# Fitting a minibinder to the thioesterase YbgC

A tyrosine on one of its helices is the landmark of this site on YbgC, an acyl-CoA thioester hydrolase from Rhodobacterales. Nearby lie a strand and loops that mix hydrophobic and charged side chains. Every structure and outcome here is computed, and nothing rests on a binding measurement.

Target sequence: MTHEFPVRVYYEDTDLAGIVYYANYLKFIERGRSEWVRACGIDQMELRARHDIVFAVRRVEADYLRPALFGDDLTVTTGLSALGGARIELDQAVLRGPELLFQARVTLVCLTARGQATRTPAEIRALLSPG

Starting binder, 94 residues: GKESKEEILARGFAFLKELEKEGEIPKSLANMLAHQLILAAYDSAEEIQKVAKKNGLPVIIFDLAEFEESDKKFESNPKYKERFEKLLLELKNA

The two are predicted to dock like this:
């Protein structure tokens, strides 16, 4: 099931050419991931408190396809593409209506407070991938 | 005369390549900034993809921690940022 999160582009998001800065797409999809995790029923503060883990982004593979402009109404999409032991793979995209502007494969990892990779707890795995 | 979009892009790519060679930015950031220049020059997905492929600019792969460090360094150098932003404006106006 693909999660959708709306974003409006403001002047602060754009460069002198009037297009969104490359780094701001990463901020847009980060907000989308945060809302996707919440929609799965996962409280990240409780995850840390009960399991001593956090989700961290390990890797991003990004493809910049078309520019987003000031005033655009964008949709960030997030979907689970794979779930391993410690790794969570997501497909994310930024769209303007039907137009794909940006897409990414994002690798999350579950880390302990000490920064060690650890297996995603069973109850969390069930929430990320029901079935 | 007036430079074409292709000539401005070539100057921009040369600037980014020099920063990469000097260790001022990693290859991943250089590639990302190069995509930003292409996005400023064109608005057709077909042309953007064609130009990126012709110039050997693949899907950008990066470690988020390395990216954040290098982006902060690049953004903190006003000379580099000013030169890059000027290129973006020239491409928009070409």
């Amino acid at each position: 099931m693909t999660h959708e999160f709306p974003v409006r582009v403001y002047y602060e998001d754009t460069d002198l050419a009037g297009i969104v800065y490359y780094a701001n797409y990463l901020k847009f999809i980060e907000r989308g991931r945060s809302e996707w995790v919440r929609a799965c029923g996962i409280d990240q503060m409780e995850l840390r408190a009960r399991h001593d883990i956090v989700f961290a982004v390990r890797r991003v593979e990004a493809d910049y396809l078309r520019p987003a402009l000031f005033g655009d109404d964008l949709t960030v999409t997030t979907g689970l593409s794979a779930l391993g032991g410690a790794r969570i793979e997501l497909d994310q995209a930024v769209l303007r209506g039907p137009e794909l502007l940006f897409q990414a494969r994002v690798t999350l990892v579950c880390l302990t407070a000490r920064g060690q990779a650890t297996r995603t707890p069973a109850e969390i795995r069930a929430l990320l991938s029901p079935g | 005369g007036k430079e074409s979009k292709e000539e401005i892009l070539a100057r921009g790519f040369a600037f980014l390549k020099e920063l990469e060679k000097e260790g001022e930015i990693p290859k991943s950031l250089a590639n990302m900034l190069a995509h930003q220049l292409i996005l400023a020059a064109y608005d057709s997905a077909e042309e953007i993809q064609k130009v990126a492929k012709k110039n050997g600019l693949p899907v950008i792969i990066f470690d988020l921690a390395e990216f954040e460090e290098s982006d902060k360094k690049f953004e903190s150098n006003p000379k580099y940022k000013e030169r890059f932003e000027k290129l973006l404006l020239e491409l928009k106006n070409a």

That tyrosine is the target's Tyr22, and the binder's second helix lies against it, while a binder strand pairs with the target's strand at Val60 and Ala62. Each round changes the reference, meaning the best design so far, and is compared with it.

## L64V + E85Y

What happens if the binder's Leu64 shrinks to valine and its Glu85 becomes tyrosine? Predicted affinity falls sharply. Leu64, in the fourth helix, rested on the target's Val57, and Glu85, in the fifth, touched the target's Leu16 and hydrogen-bonded to its Tyr21. The variant has no reliable placement on the target. Shorter reach or the missing carboxylate could be responsible.

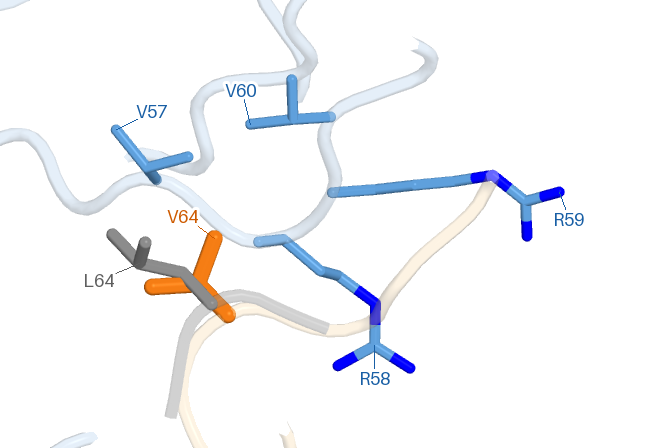
L64V beside the target's Val57 to Val60, with the old side chain gray, the new one orange and target residues blue. Here and below, any dashes link polar atoms that lie close in one sampled model; some don't hold up in repeat predictions, and the text doesn't count them.

## I48V + F62W

Can the binder take a smaller residue at 48 and a larger ring at 62? The result is a large predicted loss, with no trustworthy pose. Ile48, in the third helix, leaned on the target's Leu65. Phe62, just past the binder's strand, lay against the target's Leu26 and Val60 and shared backbone hydrogen bonding with the latter. Tryptophan may crowd that pairing, though the valine cannot be cleared.

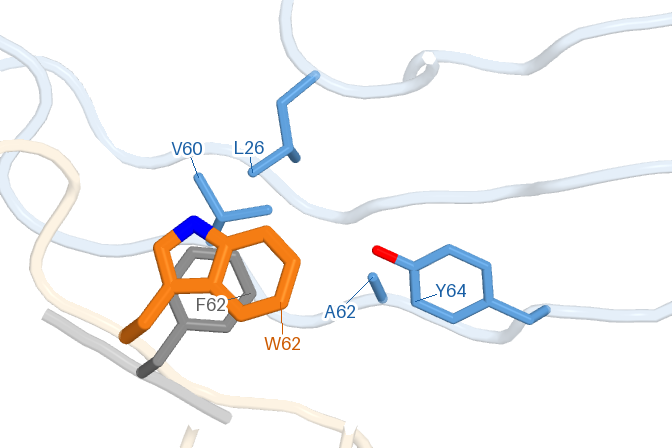
F62W near the target's Leu26, Val60, Ala62 and Tyr64.

## Q36L + K92R

How about leucine for the binder's Gln36, with arginine for Lys92? Predicted affinity drops steeply. From the second helix, Gln36 hydrogen-bonded to the target's Asp15 and to the backbone of its Val20 and Tyr22, while Lys92 reached the backbone of its Ala17. No convincing complex emerges. Arginine can still donate hydrogen bonds and a leucine side chain cannot, which makes Q36L the likelier cause.

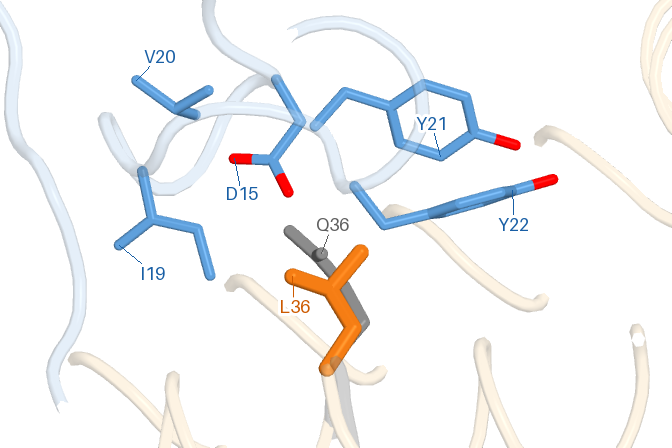
Q36L among the target's Asp15, Ile19, Val20, Tyr21 and Tyr22.

## L33I

Does it matter if the binder's Leu33 becomes its isomer, isoleucine? It brings a predicted gain. Both side chains reach from the second helix to the target's Tyr22, and the binder's Phe84 now meets that ring too. Moving the branch point may let the hydrophobic side chains settle more closely around the tyrosine. L33I enters the reference.

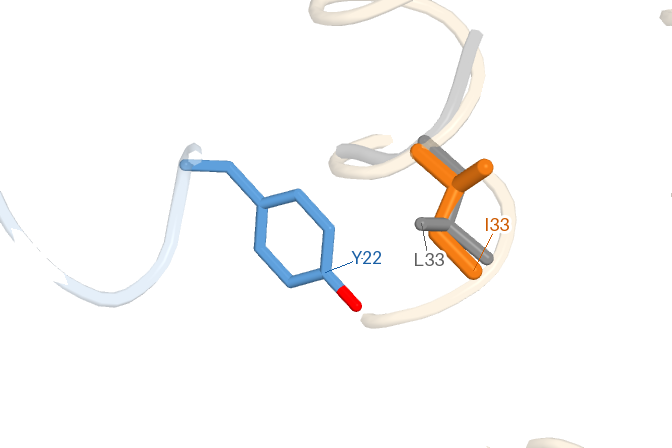
L33I next to the target's Tyr22.

## L39F + I60V

What do a ring at binder position 39 and a smaller residue at 60 do together? Predicted affinity rises strongly. Leu39, in the second helix, touched the target's Tyr64, Arg66 and Pro67; phenylalanine keeps these and adds Ile19 and Leu65. In the binder's strand, Val60 preserves isoleucine's backbone bond to the target's Ala62 and its contact with Tyr64. The broad ring, filling a largely nonpolar patch, is the plausible source, although neither change is tested alone. Both are carried forward.

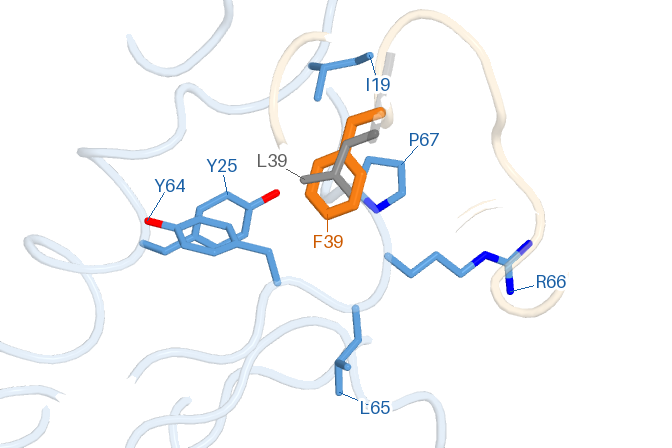
L39F with the target's Ile19, Tyr25 and Tyr64 to Pro67.

## F39A + E85Y

Suppose the binder's Phe39 is cut to alanine while Glu85 becomes tyrosine? A large predicted loss follows, and the binder's position becomes uncertain. A methyl group could hardly span the target's Ile19 and Tyr64 to Pro67 as the ring did. Glu85, which in this reference only touches the target's Leu16, also changed in the first round, so tyrosine there may share the blame.

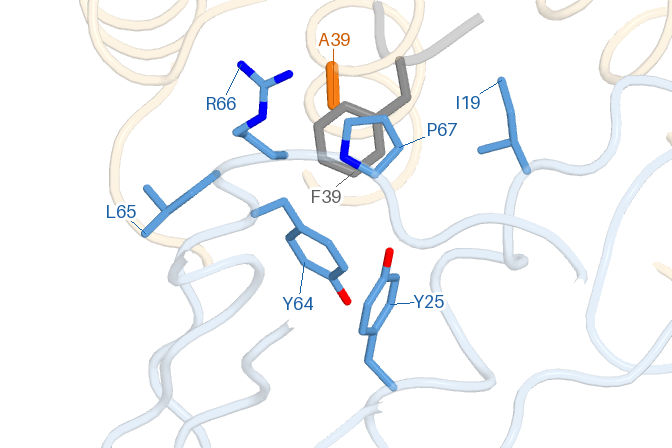
F39A facing the target's Ile19, Tyr25 and Tyr64 to Pro67.

## L29F + F39V

Could the binder carry its ring at 29 instead, leaving valine at 39? Predicted affinity falls a long way. Leu29, in the second helix, sat against the target's Tyr22, and Phe39 covered the patch beside the target's Pro67. With no dependable pose to inspect, we can only infer that valine underfills the patch, that the new ring crowds the tyrosine, or both.

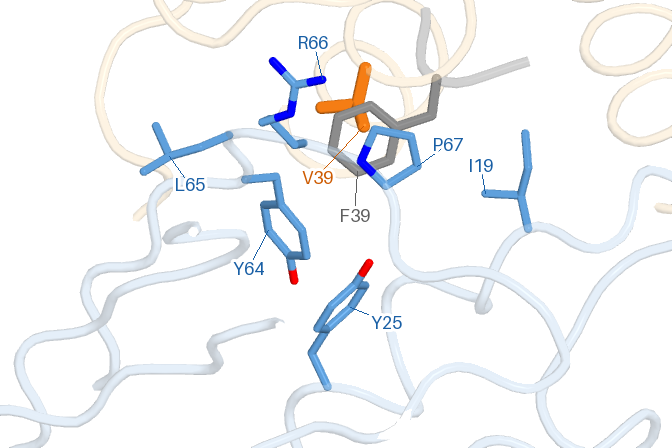
F39V facing the target's Ile19, Tyr25 and Tyr64 to Pro67.

## F39Q + V59P

What about glutamine at binder position 39 and proline at 59? The predicted loss is large. Of the ring's target partners, Gln39 retains only Pro67. Val59, in the binder's strand, lay along the target's Glu61, Ala62 and Asp63, whereas proline makes no lasting contact. A few new contacts elsewhere, including one from the binder's Gln36 to the target's Ile19, do not compensate. A polar amide is probably a poor substitute for a broad hydrophobic face.

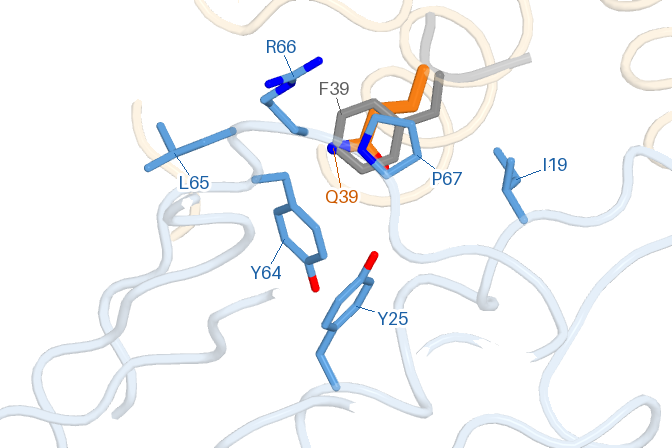
F39Q beside the target's Ile19, Tyr25 and Tyr64 to Pro67.

## Y42T

Does the binder need its loop residue Tyr42, or will threonine serve? Predicted affinity is essentially unchanged. The tyrosine only grazed the target's Pro67; threonine has no persistent contact, and the binder's Asp43 now touches that proline. A ring on the rim apparently contributes little. The reference keeps Tyr42.

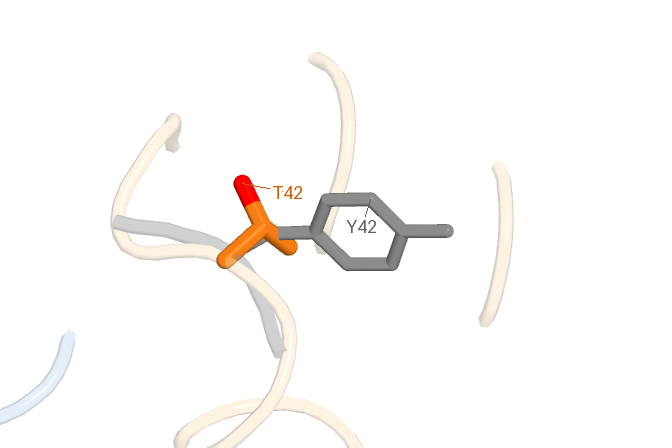
Y42T, with no target residue near enough to be drawn.

## M32S + L64T

How does the binder fare with small hydroxyl side chains at 32 and 64? Predicted affinity falls. Like methionine, Ser32 in the second helix touches the target's Tyr22 and Tyr64, and it even adds a hydrogen bond to the latter. Thr64, however, only brushes the target's Val57, on which leucine rested. Thinner packing, or the cost of taking hydroxyls out of water, may outweigh the new bond.

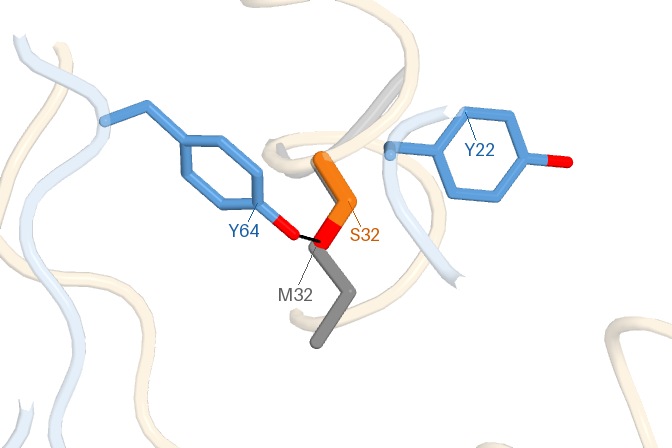
M32S by the target's Tyr22 and Tyr64.

## A40M + F67Y

What comes of lengthening the binder's Ala40 to methionine and adding a hydroxyl to Phe67? There is no appreciable predicted change. Met40 presses on the target's Ala17 and Ile19, which alanine scarcely reached. In the fourth helix, Tyr67 keeps the target's Leu26 but gives up Tyr22 and Ala23. The binder's Phe39 also loses the target's Ile19, and its fifth helix loses contacts with the target's Asp15 and Leu16. Gains and losses seem to cancel, and neither change is kept.

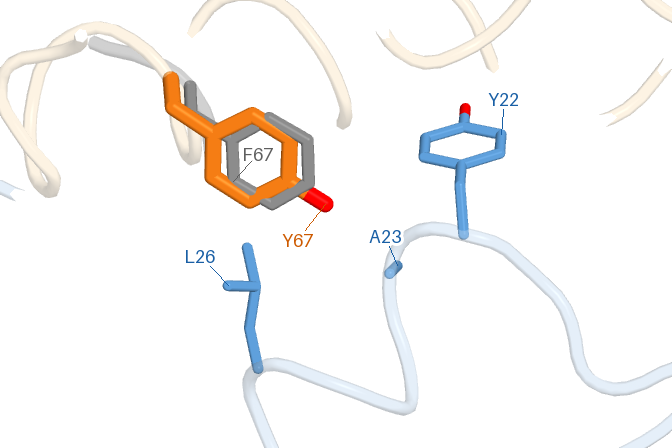
F67Y near the target's Tyr22, Ala23 and Leu26.

## Q36K + I48V

Can lysine stand in for the binder's Gln36, alongside valine at 48? Predicted affinity drops heavily, and no credible pose remains. Ile48 by now only skims the target's Leu65 to Pro67, so suspicion falls mainly on position 36. Lysine might suit the target's Asp15, but it only donates hydrogen bonds, whereas glutamine's amide can both donate and accept along the target's backbone.

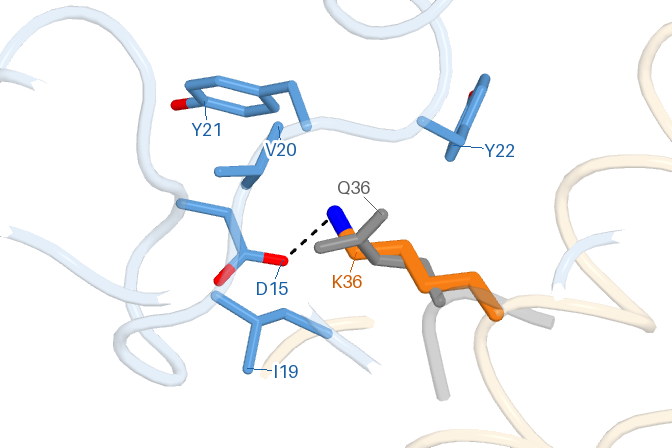
Q36K among the target's Asp15, Ile19, Val20, Tyr21 and Tyr22.

## M32L + I48T

And leucine at binder position 32, with threonine at 48? This pair gives a large predicted loss. Leu32 touches the target's Tyr22 and Tyr64 as methionine did, and Thr48 stays as marginal as isoleucine near the target's Leu65. The binder's Ala45 and Gln49 even gain contact with that leucine. The contacts do not explain this result.

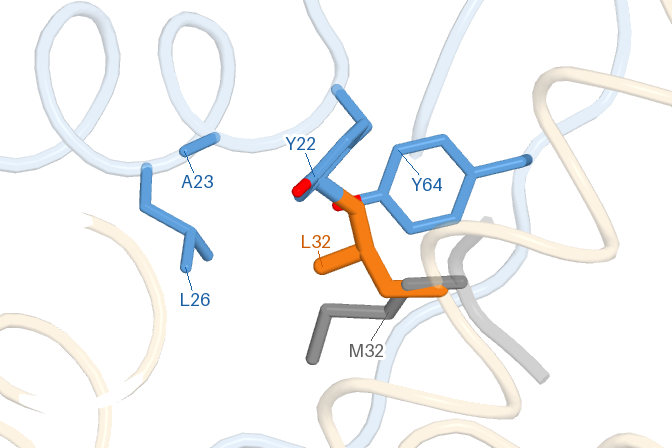
M32L with the target's Tyr22, Ala23, Leu26 and Tyr64.

## D43F + I61Y

Is there room for aromatic rings in place of the binder's Asp43 and Ile61? Predicted affinity sinks markedly. Tyr61, in the strand, keeps isoleucine's contacts with the target's Arg59 and Glu61. In the loop, Asp43's backbone hydrogen bond to the target's Arg66 disappears, and Phe43 touches the target's Leu69 instead. The new side chain may reshape the loop and so break a bond made by the main chain.

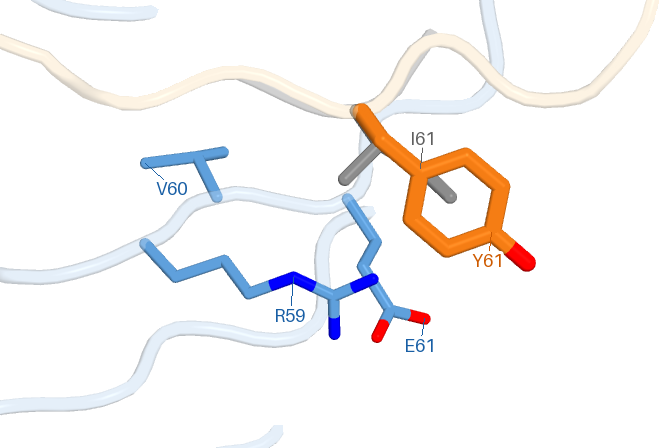
I61Y against the target's Arg59, Val60 and Glu61.

## M32A + P58S

What if the binder's Met32 is trimmed to alanine and Pro58 becomes serine? The outcome is a predicted gain. Ala32 still touches the target's Tyr22 and Tyr64, while loop position 58 has no stable contact before or after. The binder's strand slips along by a residue: its Val59 takes over the backbone bond to the target's Ala62, and its Ile61 now pairs with the target's Val60. The binder's Phe39 also reaches the target's Tyr25. Less bulk at 32 or a freer backbone at 58 might allow this reseating. Both changes join the reference.

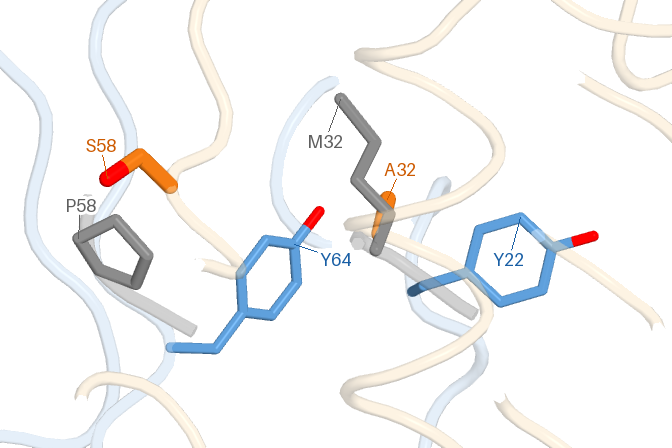
M32A + P58S, shown with the target's Tyr22 and Tyr64.

## A32V + I33L

How does the binder respond to valine at 32 and a return to leucine at 33? Predicted affinity falls substantially. Position 32 still meets the target's Tyr22 and Tyr64, and position 33 still meets Tyr22, so the contacts offer no explanation. Undoing L33I, a predicted gain on its own, probably contributes, and valine's branch may sit awkwardly in the helix.

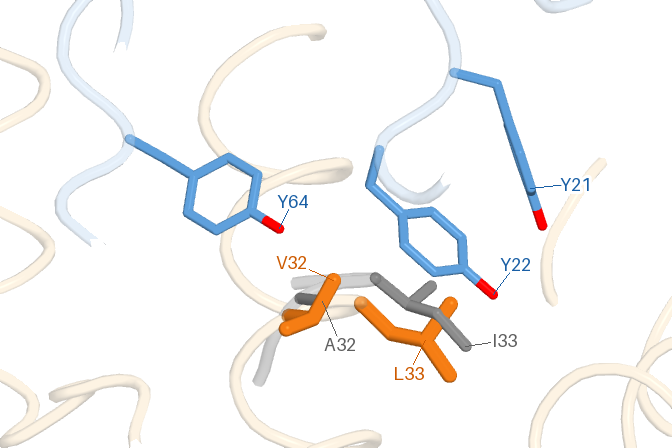
A32V + I33L near the target's Tyr21, Tyr22 and Tyr64.

## V59P

What does proline at binder position 59 do by itself? Predicted affinity holds about level. Proline, which lacks a backbone NH, gives up valine's bond to the target's Ala62 and touches its Glu61 instead. The binder's Val60 takes that bond back, and its Ser58 hydrogen-bonds to the target's Asp63. The strand seems able to pair in either alignment. This points to F39Q as the costlier half of F39Q + V59P, although the reference differed then. Val59 stays.

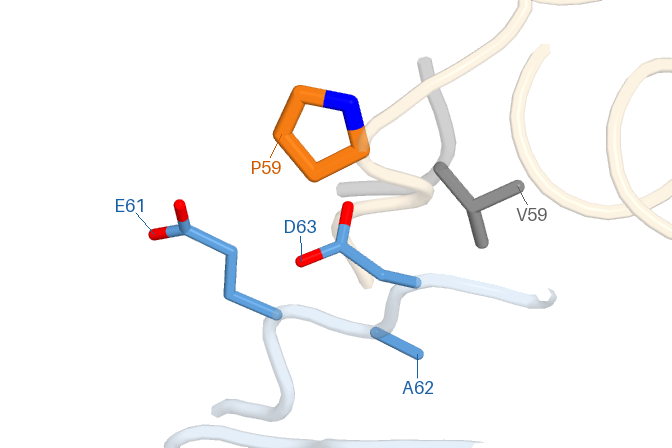
V59P by the target's Glu61, Ala62 and Asp63, with the old binder laid onto the new pose.

## Q36H + F39V

Can the binder manage with histidine at 36 and valine at 39? A large predicted loss results, and the binder is modelled in a different pose. Gln36's hydrogen bonds around the target's Asp15 and Tyr22 are gone, as is Phe39's broad contact. His36 now touches the target's Arg119, and Val39 its His51. Together, the two original side chains appear to hold the binder at its site.

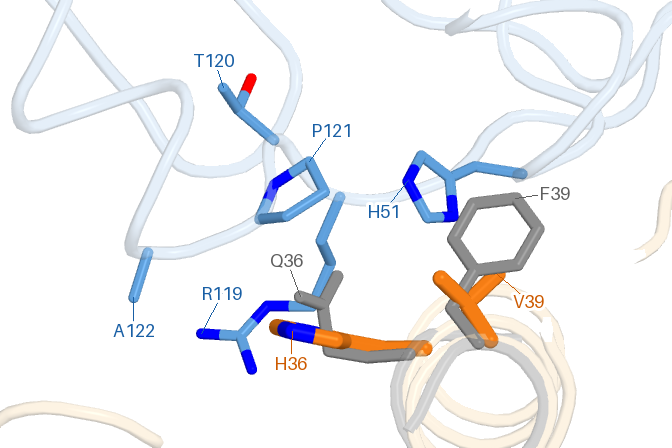
Q36H + F39V near the target's His51 and Arg119 to Ala122, with the old binder laid onto the new pose.

## The resulting design

The best design carries M32A + L33I + L39F + P58S + I60V. It shows a large predicted gain over the start, and its interface is modelled with confidence.

Its sequence: GKESKEEILARGFAFLKELEKEGEIPKSLANAIAHQLIFAAYDSAEEIQKVAKKNGLSVVIFDLAEFEESDKKFESNPKYKERFEKLLLELKNA

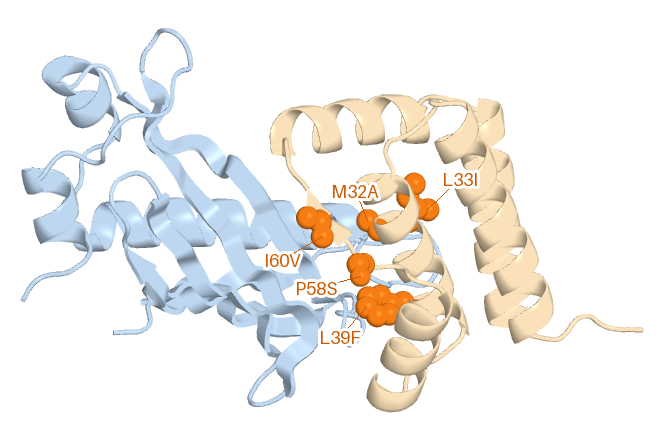
The whole final complex, with the target pale blue, the binder pale orange and the side chains that differ from the start as orange spheres.

## What this target wants

The predictions favor a close, mostly hydrophobic fit around the target's Tyr22, supplied by the binder's Leu29, Ala32 and Ile33, with Asp71 adding a hydrogen bond. Isoleucine over leucine at 33 is the only predicted gain traced to a single change. Alanine at 32 is in the best design, while serine, leucine and valine each appear in a pair with a predicted loss.

They also favor glutamine at binder position 36, bonding to the target's Asp15 and the backbone from Ile19 to Tyr22, and phenylalanine at 39, spread over the target's Ile19, Tyr25 and Tyr64 to Pro67. Every replacement of Gln36 or Phe39 comes with a large predicted loss, though always alongside a second change.

Beyond that helix, the modelled interface rests on backbone pairing with the target's Val60 and Ala62, a backbone bond from the binder's Asp43 to the target's Arg66, and the binder's Leu64 on the target's Val57. Binder positions 42 and 59 tolerate the changes tested there alone. On the weaker evidence of paired changes, the predictions argue against shortening the binder's Ile48 or Leu64, and against introducing bulkier rings at 29, 43, 61, 62 or 85.